User: What chemical problem does this site on the TfoX N-terminal domain-containing protein from Actinomycetota pose for an antibody Fv?
Target: MAVAASGKGGLMVRVPPEDTAKLLDRAHVSPMVMGGRETRGWLRIDAEGVKTKRQLESWVSRGAGYARSLPPK
Starting design: VH: QVQLVQSGAEVKKPGASVKVSCKASGYTFTDHDIHWVRQAPGQGLEWMGTIIPIIDYANYAQKFQGRVSMTRDTSTSTVYMELSSLRYEDTAVYYCARLPFPFGDDSDYDDDDKYTYWGQGTLVTVSS VL: QSVLTQPASVSGSPGQSITISCTGTSSDVEAYDLVSWYQQHPGKAPKLMIYENTKRPSGVSSRFSGSKSGNTASLTISGLQAEDEADYYCFSLDSDFDGVFGGGTKLTVL

Here is the predicted structure of the unmutated complex.
């Protein structure tokens, strides 16, 4: 999976784990948490961070591009 | 009341394509993802992928990557699953569903995300 | 060839309790955090019995309970009844966070 939508208007996006620290410095970006633990290689973008079409498309392209760069299992 | 109503049964030859529709009603179409799950005769359930209507994006299970396409039409509240290069082993009942997906946490979901709704299933038979 | 392993079949007598297991590989520990259980009668769409390891949706009997320890989730059915005879599937995420069903377990009530 590369992208998931939050029912509360945000987005969850797969990113290179090495980019996590820099991307977390952006407003509206937080670690993806699942079962009380941070999920390595995933970020949550709240609704304010994807409120414009340009913002949304940028995050979707990042997630899709990263996922397509990964080797098949 | 939420309903997912699928297109009717189909018979296809090997190498052909099939496109199954799933019309949603009883809720705001773009608020929830639709999953596609298939079941071959006498076999288990197999997750094929999900379509996210609000952003028009689909995640595909790796097994189907390159052969499956999931799309949506917001004007008719309908999702589509198209499977190409059909083989005999693609004979199955194909379901669309809303289901609680075990990804994210409570901050990403509300009470409506905790329910399941399944379409009635569409039998696709691949036969020569 | 599912990454979630279930026994092919289990059986029990009316009134007894049975448990169905669902075990993931150790390499997928993060992915198998939350497990759902589905019941399927012949010719019918699946029905959600348990989500998030232990939670029952509205309308599901308290005879159905879920638990998880390490990489193994369990569905326990107490007070077996004839209508519990069905196929049962666990569902979770694989290491790529794609959905995955277990291979299924046929429950026979003798």

Model: The site mixes greasy methionines, small residues that leave backbone exposed, and positively charged lysines and arginines. A binder has to cover the nonpolar patches while finding partners for the polar groups between them. All structures and binding effects here come from computation rather than measurement. Binder residues are marked HC (heavy chain) or LC (light chain), and unmarked residues are the target's. Numbering is sequential along each chain, not an antibody scheme.

User: HC Asp113, in CDR-H3, only grazes target Gly7. Predict the consequence of HC D113E for engagement.

Model: Probably no change, so the starting design stays. The glutamate finds no steady partner, and its extra length appears to buy nothing in this pose.

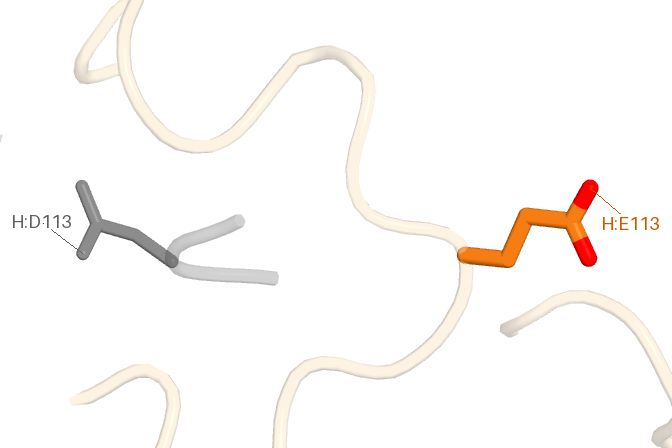
HC D113E, with the old binder overlaid on the new pose and no target residue near enough to draw; close-ups show old side chains gray, new ones orange and target residues blue. Here and below, any dashes link polar atoms that lie close in one sampled model; some don't hold up in repeat predictions, and the text doesn't count them.

User: LC Asp98, in CDR-L3, hydrogen-bonds to the backbone of Met1. Is the binder worse after LC D98L?

Model: Yes, it is predicted to bind far worse, and no reliable pose emerges. Leucine's side chain cannot hydrogen-bond, so a polar anchor at the start of the target chain is probably lost.

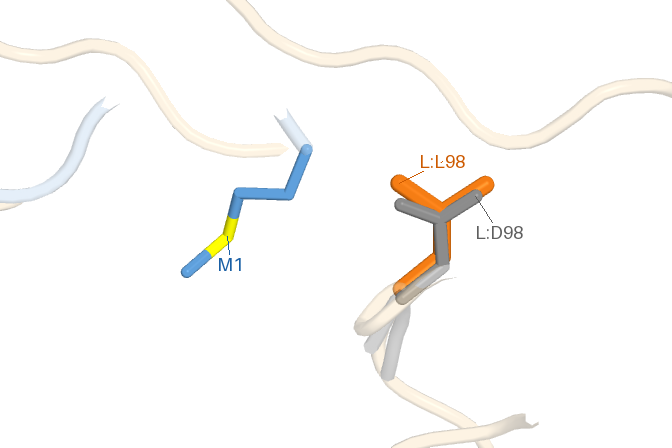
LC D98L beside target Met1.

User: In CDR-H3, HC Phe103 lies against Met1, Ala4, Met12, Met32, Met34 and Trp42, while HC Asp113 skims Gly7. Does HC F103Y/D113Y retain, exceed or fall short of the best design so far?

Model: It falls short in the prediction. HC Tyr103 keeps Met1, Ala4 and Met12 but loses the rest, and HC Tyr113 only brushes Ala5 and Gly7. A hydroxyl may suit that greasy pocket poorly, though neither edit is isolated.

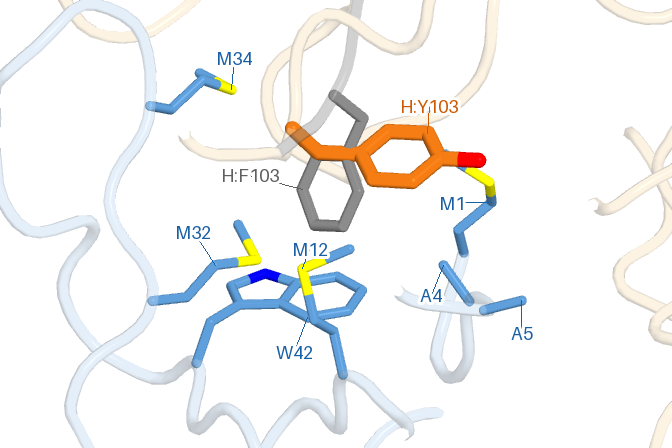
HC F103Y with target Met1, Ala4, Met12, Met32, Met34 and Trp42.

User: Consider LC L93M, where the CDR-L3 leucine just reaches Met34. Does it raise, lower or preserve binding?

Model: It lowers predicted binding. The methionine touches Met34 just as lightly. Elsewhere some contacts form and HC Gln62 loses Lys73, but nothing clearly explains the drop.

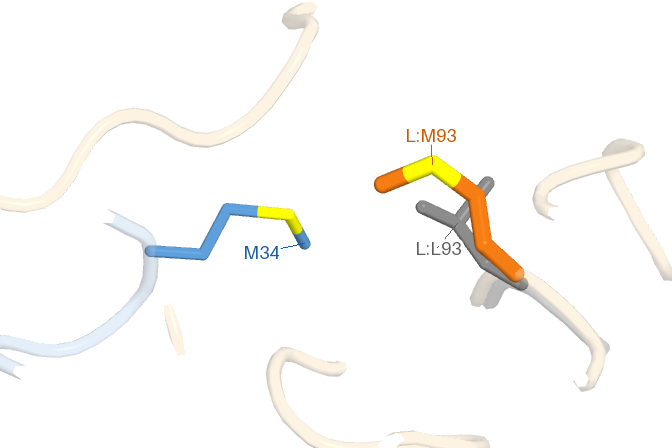
LC L93M near target Met34.

User: HC Asp108, in CDR-H3, hydrogen-bonds with Ser6 and Gly7, rests against Ser6 and Met12, and forms a salt bridge with Arg44. Does HC D108Y favour or disfavour binding?

Model: Neither, as modelled, so it is not kept. The tyrosine retains a backbone bond to Ser6, lies against Met12, Met32 and Arg44, and hydrogen-bonds to the Val33 backbone. These contacts plausibly offset the lost salt bridge.

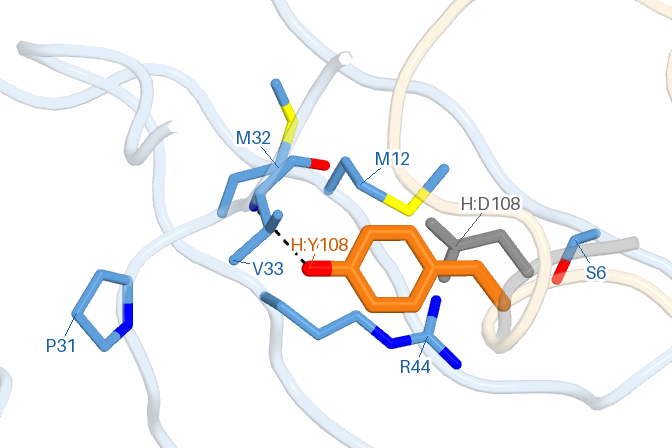
HC D108Y with target Ser6, Met12, Met32, Val33 and Arg44.

User: HC Asn59, in CDR-H2, touches Met1 and hydrogen-bonds to the backbone of Ala2 and Val3. What does HC N59W do to engagement?

Model: Probably much weaker engagement, with no trustworthy pose. An amide can both donate and accept hydrogen bonds along an exposed backbone, which a bulky indole is unlikely to reproduce.

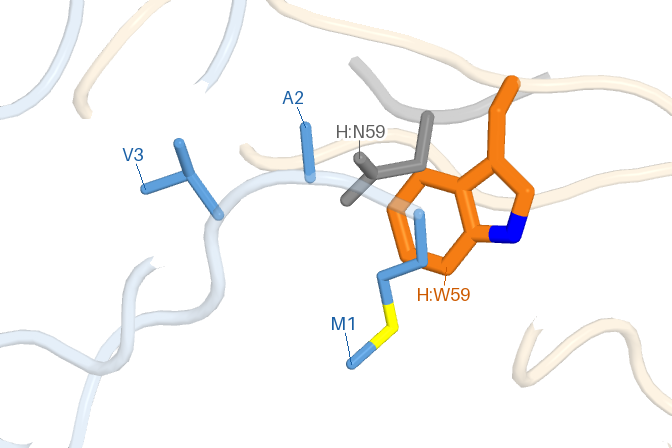
HC N59W beside target Met1, Ala2 and Val3.

User: HC Thr116, in CDR-H3, has no steady target contact. Is the binder worse after HC T116D?

Model: No, predicted binding is about the same, and the edit is dropped. The aspartate also stays clear of the target, so the added charge presumably has nothing to act on.

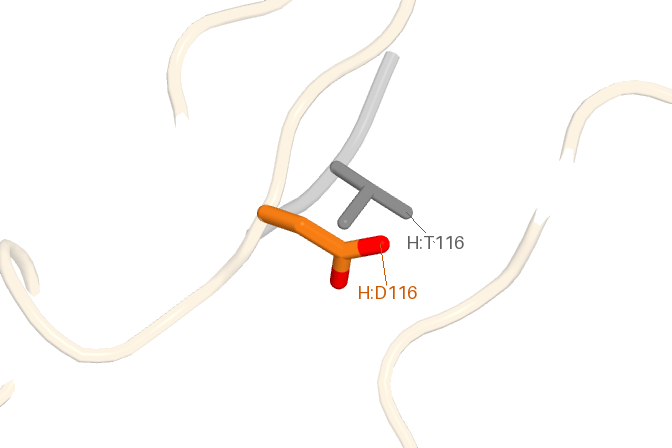
HC T116D, with no target residue close enough to draw.

User: HC Gly104, in CDR-H3, lightly touches Met12, Met32, Val33 and Met34. How does HC G104Y measure up to the best design so far?

Model: It retains the predicted binding and is not adopted. The ring settles against Met12, while HC Asp108 loses its contacts with Met12 and Gly7. This looks like an exchange with no net gain.

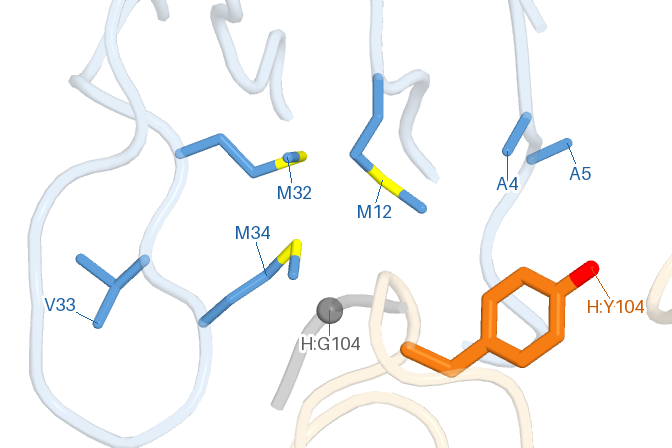
HC G104Y with target Met12, Met32, Val33 and Met34.

User: Consider HC N59L, replacing the asparagine that bonds to Ala2 and Val3. Does it raise, lower or preserve binding?

Model: It lowers predicted binding sharply, again without a dependable pose. Leucine is close to asparagine in size, so together with the tryptophan mutant this points to the missing amide, beyond any problem of bulk.

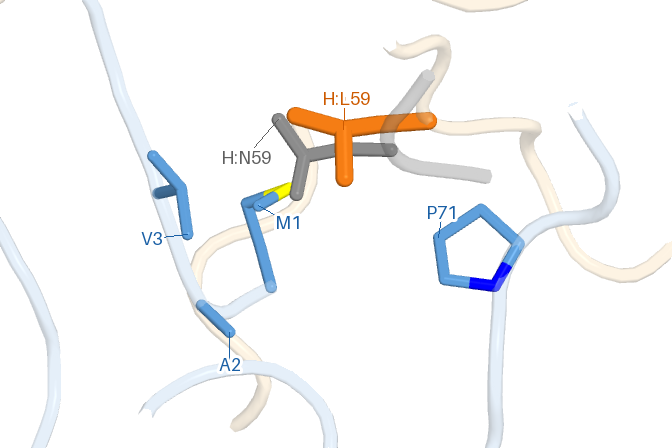
HC N59L with target Met1, Ala2, Val3 and Pro71.

User: HC Tyr57, in CDR-H2, rests on Val3, Val60 and Ala64. Comment on whether HC Y57F favours binding.

Model: It favours binding in the prediction, and this mutant becomes the best design so far. Phenylalanine keeps those contacts and adds Ala2. The patch between strand and helix is nonpolar, so removing the hydroxyl probably spares the cost of burying it.

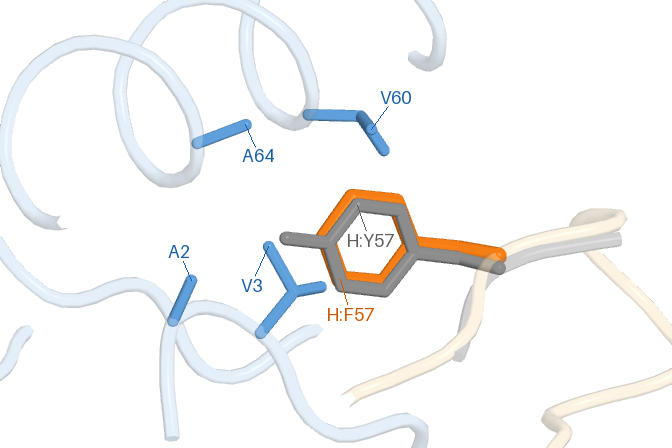
HC Y57F with target Ala2, Val3, Val60 and Ala64.

User: HC Phe57 now covers Ala2, Val3, Val60 and Ala64. Predict the consequence of HC F57M.

Model: Probably much weaker engagement, so phenylalanine stays. Methionine holds Val3 and Ala64 but loses Ala2 and Val60. Being nonpolar seems insufficient, since a thin, flexible chain covers less of this patch than a flat ring.

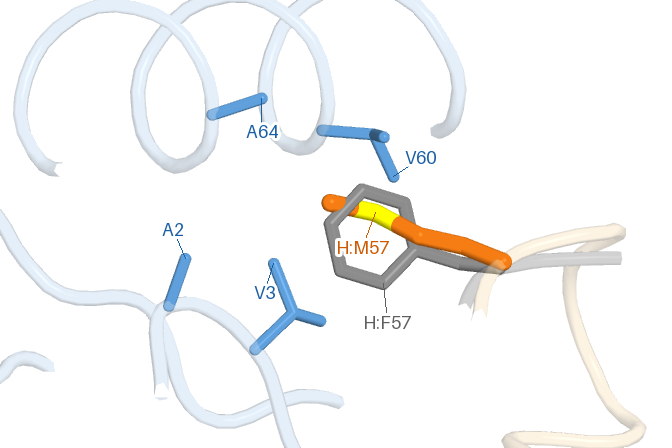
HC F57M with target Ala2, Val3, Val60 and Ala64.

User: HC Ile55, in CDR-H2, contacts Leu56, and LC Phe97, in CDR-L3, contacts Met34, Thr39 and Trp42. Is the binder worse after HC I55A/LC F97M?

Model: No, it is predicted to bind better, and both edits enter the best design so far. HC Ala55 only skims Leu11, Leu56 and Val60. LC Met97 keeps Met34 and Trp42 and trades Thr39 for Met1. Less bulk or more flexibility may let the surfaces settle together, but the credit cannot be divided.

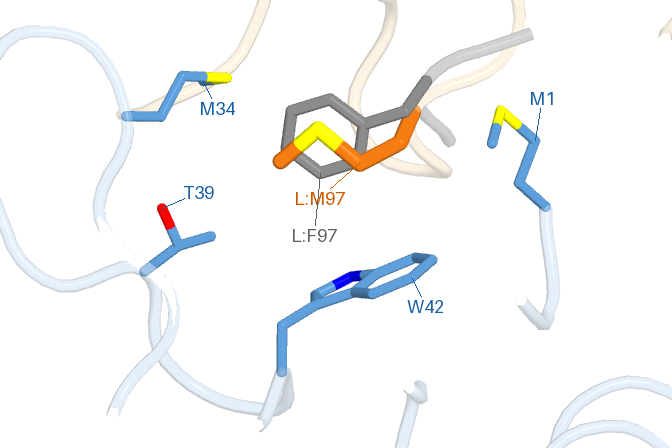
LC F97M with target Met1, Met34, Thr39 and Trp42.

User: HC Ile54, in CDR-H2, sits against Gly9. LC Asp98 bonds to the Met1 backbone and now also pairs with Lys73. Does HC I54T/LC D98S retain, exceed or fall short of the best design so far?

Model: It falls far short in the prediction. HC Thr54 leaves Gly9 and only grazes Ala5, Leu11 and Leu56, while LC Ser98 loses both the hydrogen bond and the salt bridge. Either edit could contribute, though the lost carboxylate echoes LC D98L.

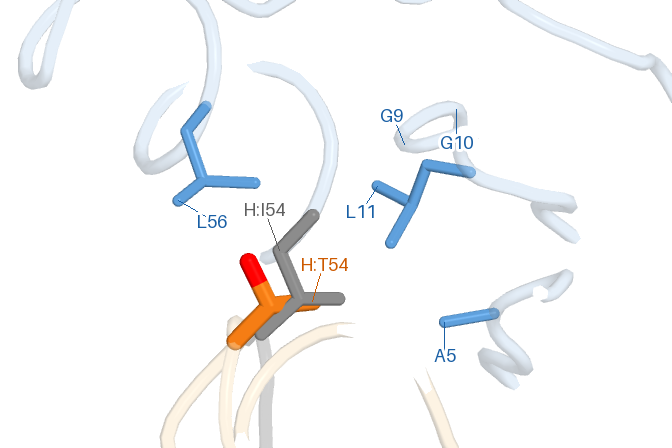
HC I54T with target Ala5, Gly9, Leu11 and Leu56.

User: Consider HC D33N/A55V. HC Asp33, in CDR-H1, touches Ala4 and Ala5 and bonds to the Ala5 backbone, while HC Ala55 skims Leu11, Leu56 and Val60. Which way does binding go?

Model: Predicted binding drops. HC Val55 makes firmer contact with Leu56 and Val60, but HC Asn33 loses the hydrogen bond and only brushes Ala5. The amide may be a poorer acceptor, or the valine may shift the loop, and this mutant cannot separate the two.

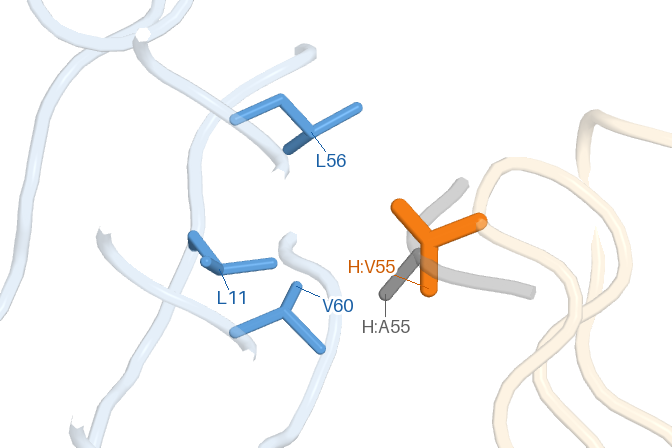
HC A55V with target Leu11, Leu56 and Val60.

User: HC Phe101, in CDR-H3, has no steady target contact at this stage. Does HC F101N favour or disfavour binding?

Model: Neither, by prediction, so it is not kept. The asparagine gains a hydrogen bond to the Ala5 backbone, which may only repay the cost of taking those groups out of water.

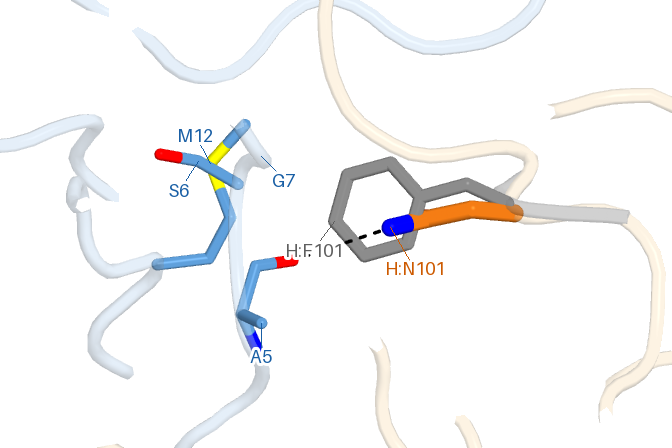
HC F101N with target Ala5, Ser6, Gly7 and Met12.

User: HC Asp31, in CDR-H1, touches Gly7, and LC Asp98 holds Met1 and Lys73. What does HC D31P/LC D98S do to engagement?

Model: Probably weaker engagement. HC Pro31 still touches Gly7, but LC Ser98 again gives up its polar bonds, and LC Asp94 and LC Asp96 lose their salt bridges to Lys73 too. That suggests a disrupted acidic cluster, although the proline may share the cost.

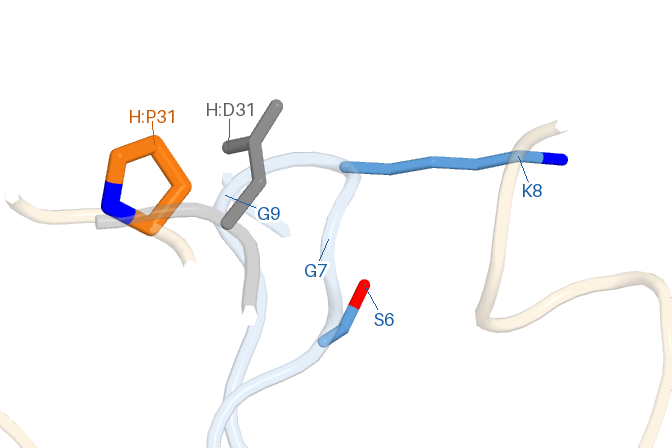
HC D31P with target Ser6, Gly7, Lys8 and Gly9.

User: In CDR-H3, HC Phe101 has no steady partner and HC Pro102 grazes Met34. Is the binder worse after HC F101L/P102V?

Model: No, it is expected to bind about the same, and neither edit is kept. HC Leu101 makes no lasting contact and HC Val102 still only grazes Met34, so both positions seem peripheral.

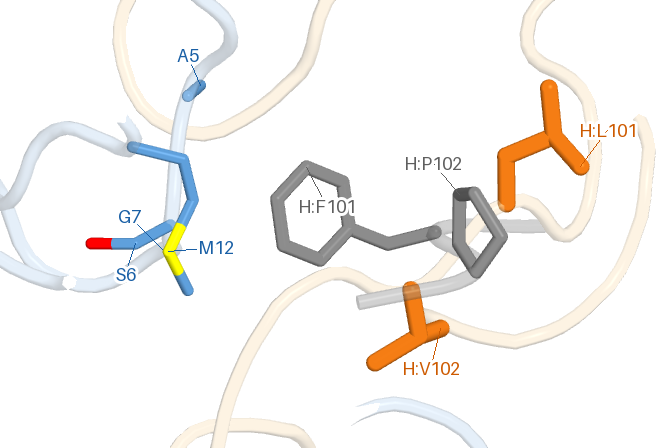
HC F101L/P102V near target Ala5, Ser6, Gly7 and Met12.

User: HC Asp113 currently has no steady target contact. Does HC D113E, made on the best design so far, retain, exceed or fall short of its binding?

Model: It exceeds it in the prediction and is kept. The glutamate forms a salt bridge with Lys8, and HC Asp106 and HC Asp108 gain backbone hydrogen bonds. The same edit was neutral in the starting design, so the intervening changes may have brought Lys8 within reach of the longer side chain.

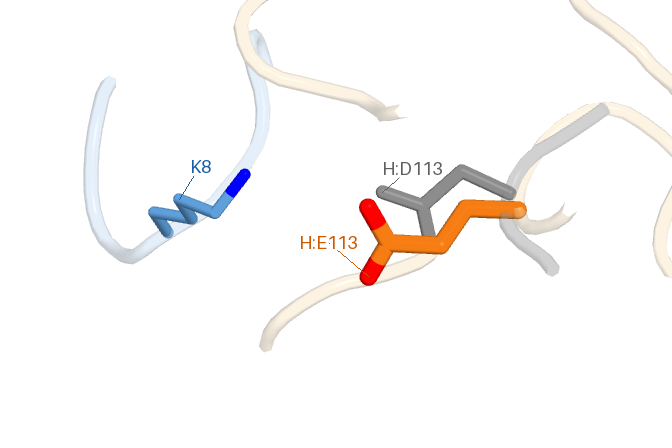
HC D113E with target Lys8.

User: Which design is best overall?

Model: The one carrying HC I55A/Y57F/D113E and LC F97M. Its modelled interface is confident, and it is predicted to bind far better than the start.
Final design: VH: QVQLVQSGAEVKKPGASVKVSCKASGYTFTDHDIHWVRQAPGQGLEWMGTIIPIADFANYAQKFQGRVSMTRDTSTSTVYMELSSLRYEDTAVYYCARLPFPFGDDSDYDDDEKYTYWGQGTLVTVSS VL: QSVLTQPASVSGSPGQSITISCTGTSSDVEAYDLVSWYQQHPGKAPKLMIYENTKRPSGVSSRFSGSKSGNTASLTISGLQAEDEADYYCFSLDSDMDGVFGGGTKLTVL

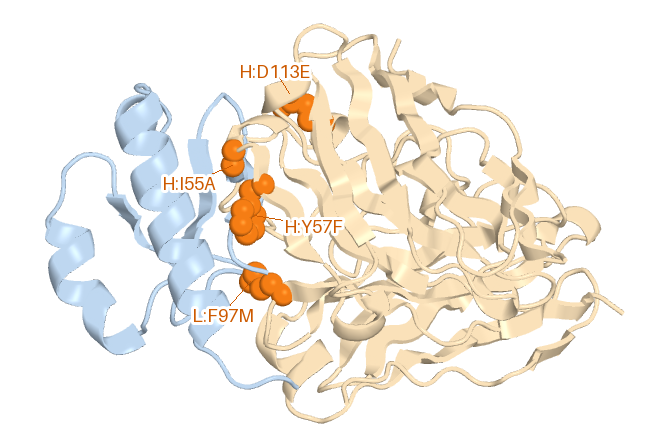
The final complex, with the target pale blue, the binder pale orange and side chains that differ from the start as orange spheres.

User: What does this target want from a binder?

Model: The predictions favour polar partners for its exposed backbone: an amide at HC 59 for Ala2 and Val3, and a carboxylate at LC 98 for Met1. HC Asp33 serves Ala5 similarly, though its edit is never isolated.

On the nonpolar patches they favour phenylalanine at HC 57, against Val3, Val60 and Ala64, and probably at HC 103, against Ala4, Met12 and Met32. Alanine at HC 55 and methionine at LC 97, beside Met34 and Trp42, are favoured as a pair.

Around the edge they favour acids that actually reach a positive charge: HC Glu113 for Lys8, and LC Asp94, LC Asp96 and LC Asp98 for Lys73. HC Asp108 pairs with Arg44, but tyrosine does about as well there, and HC 101, 102, 104 and 116 tolerate the edits tried without predicted gain.

They argue against nonpolar replacements at HC 59 or LC 98, giving up the ring at HC 57, and methionine at LC 93. Hydroxyls within the greasy patches also look best avoided.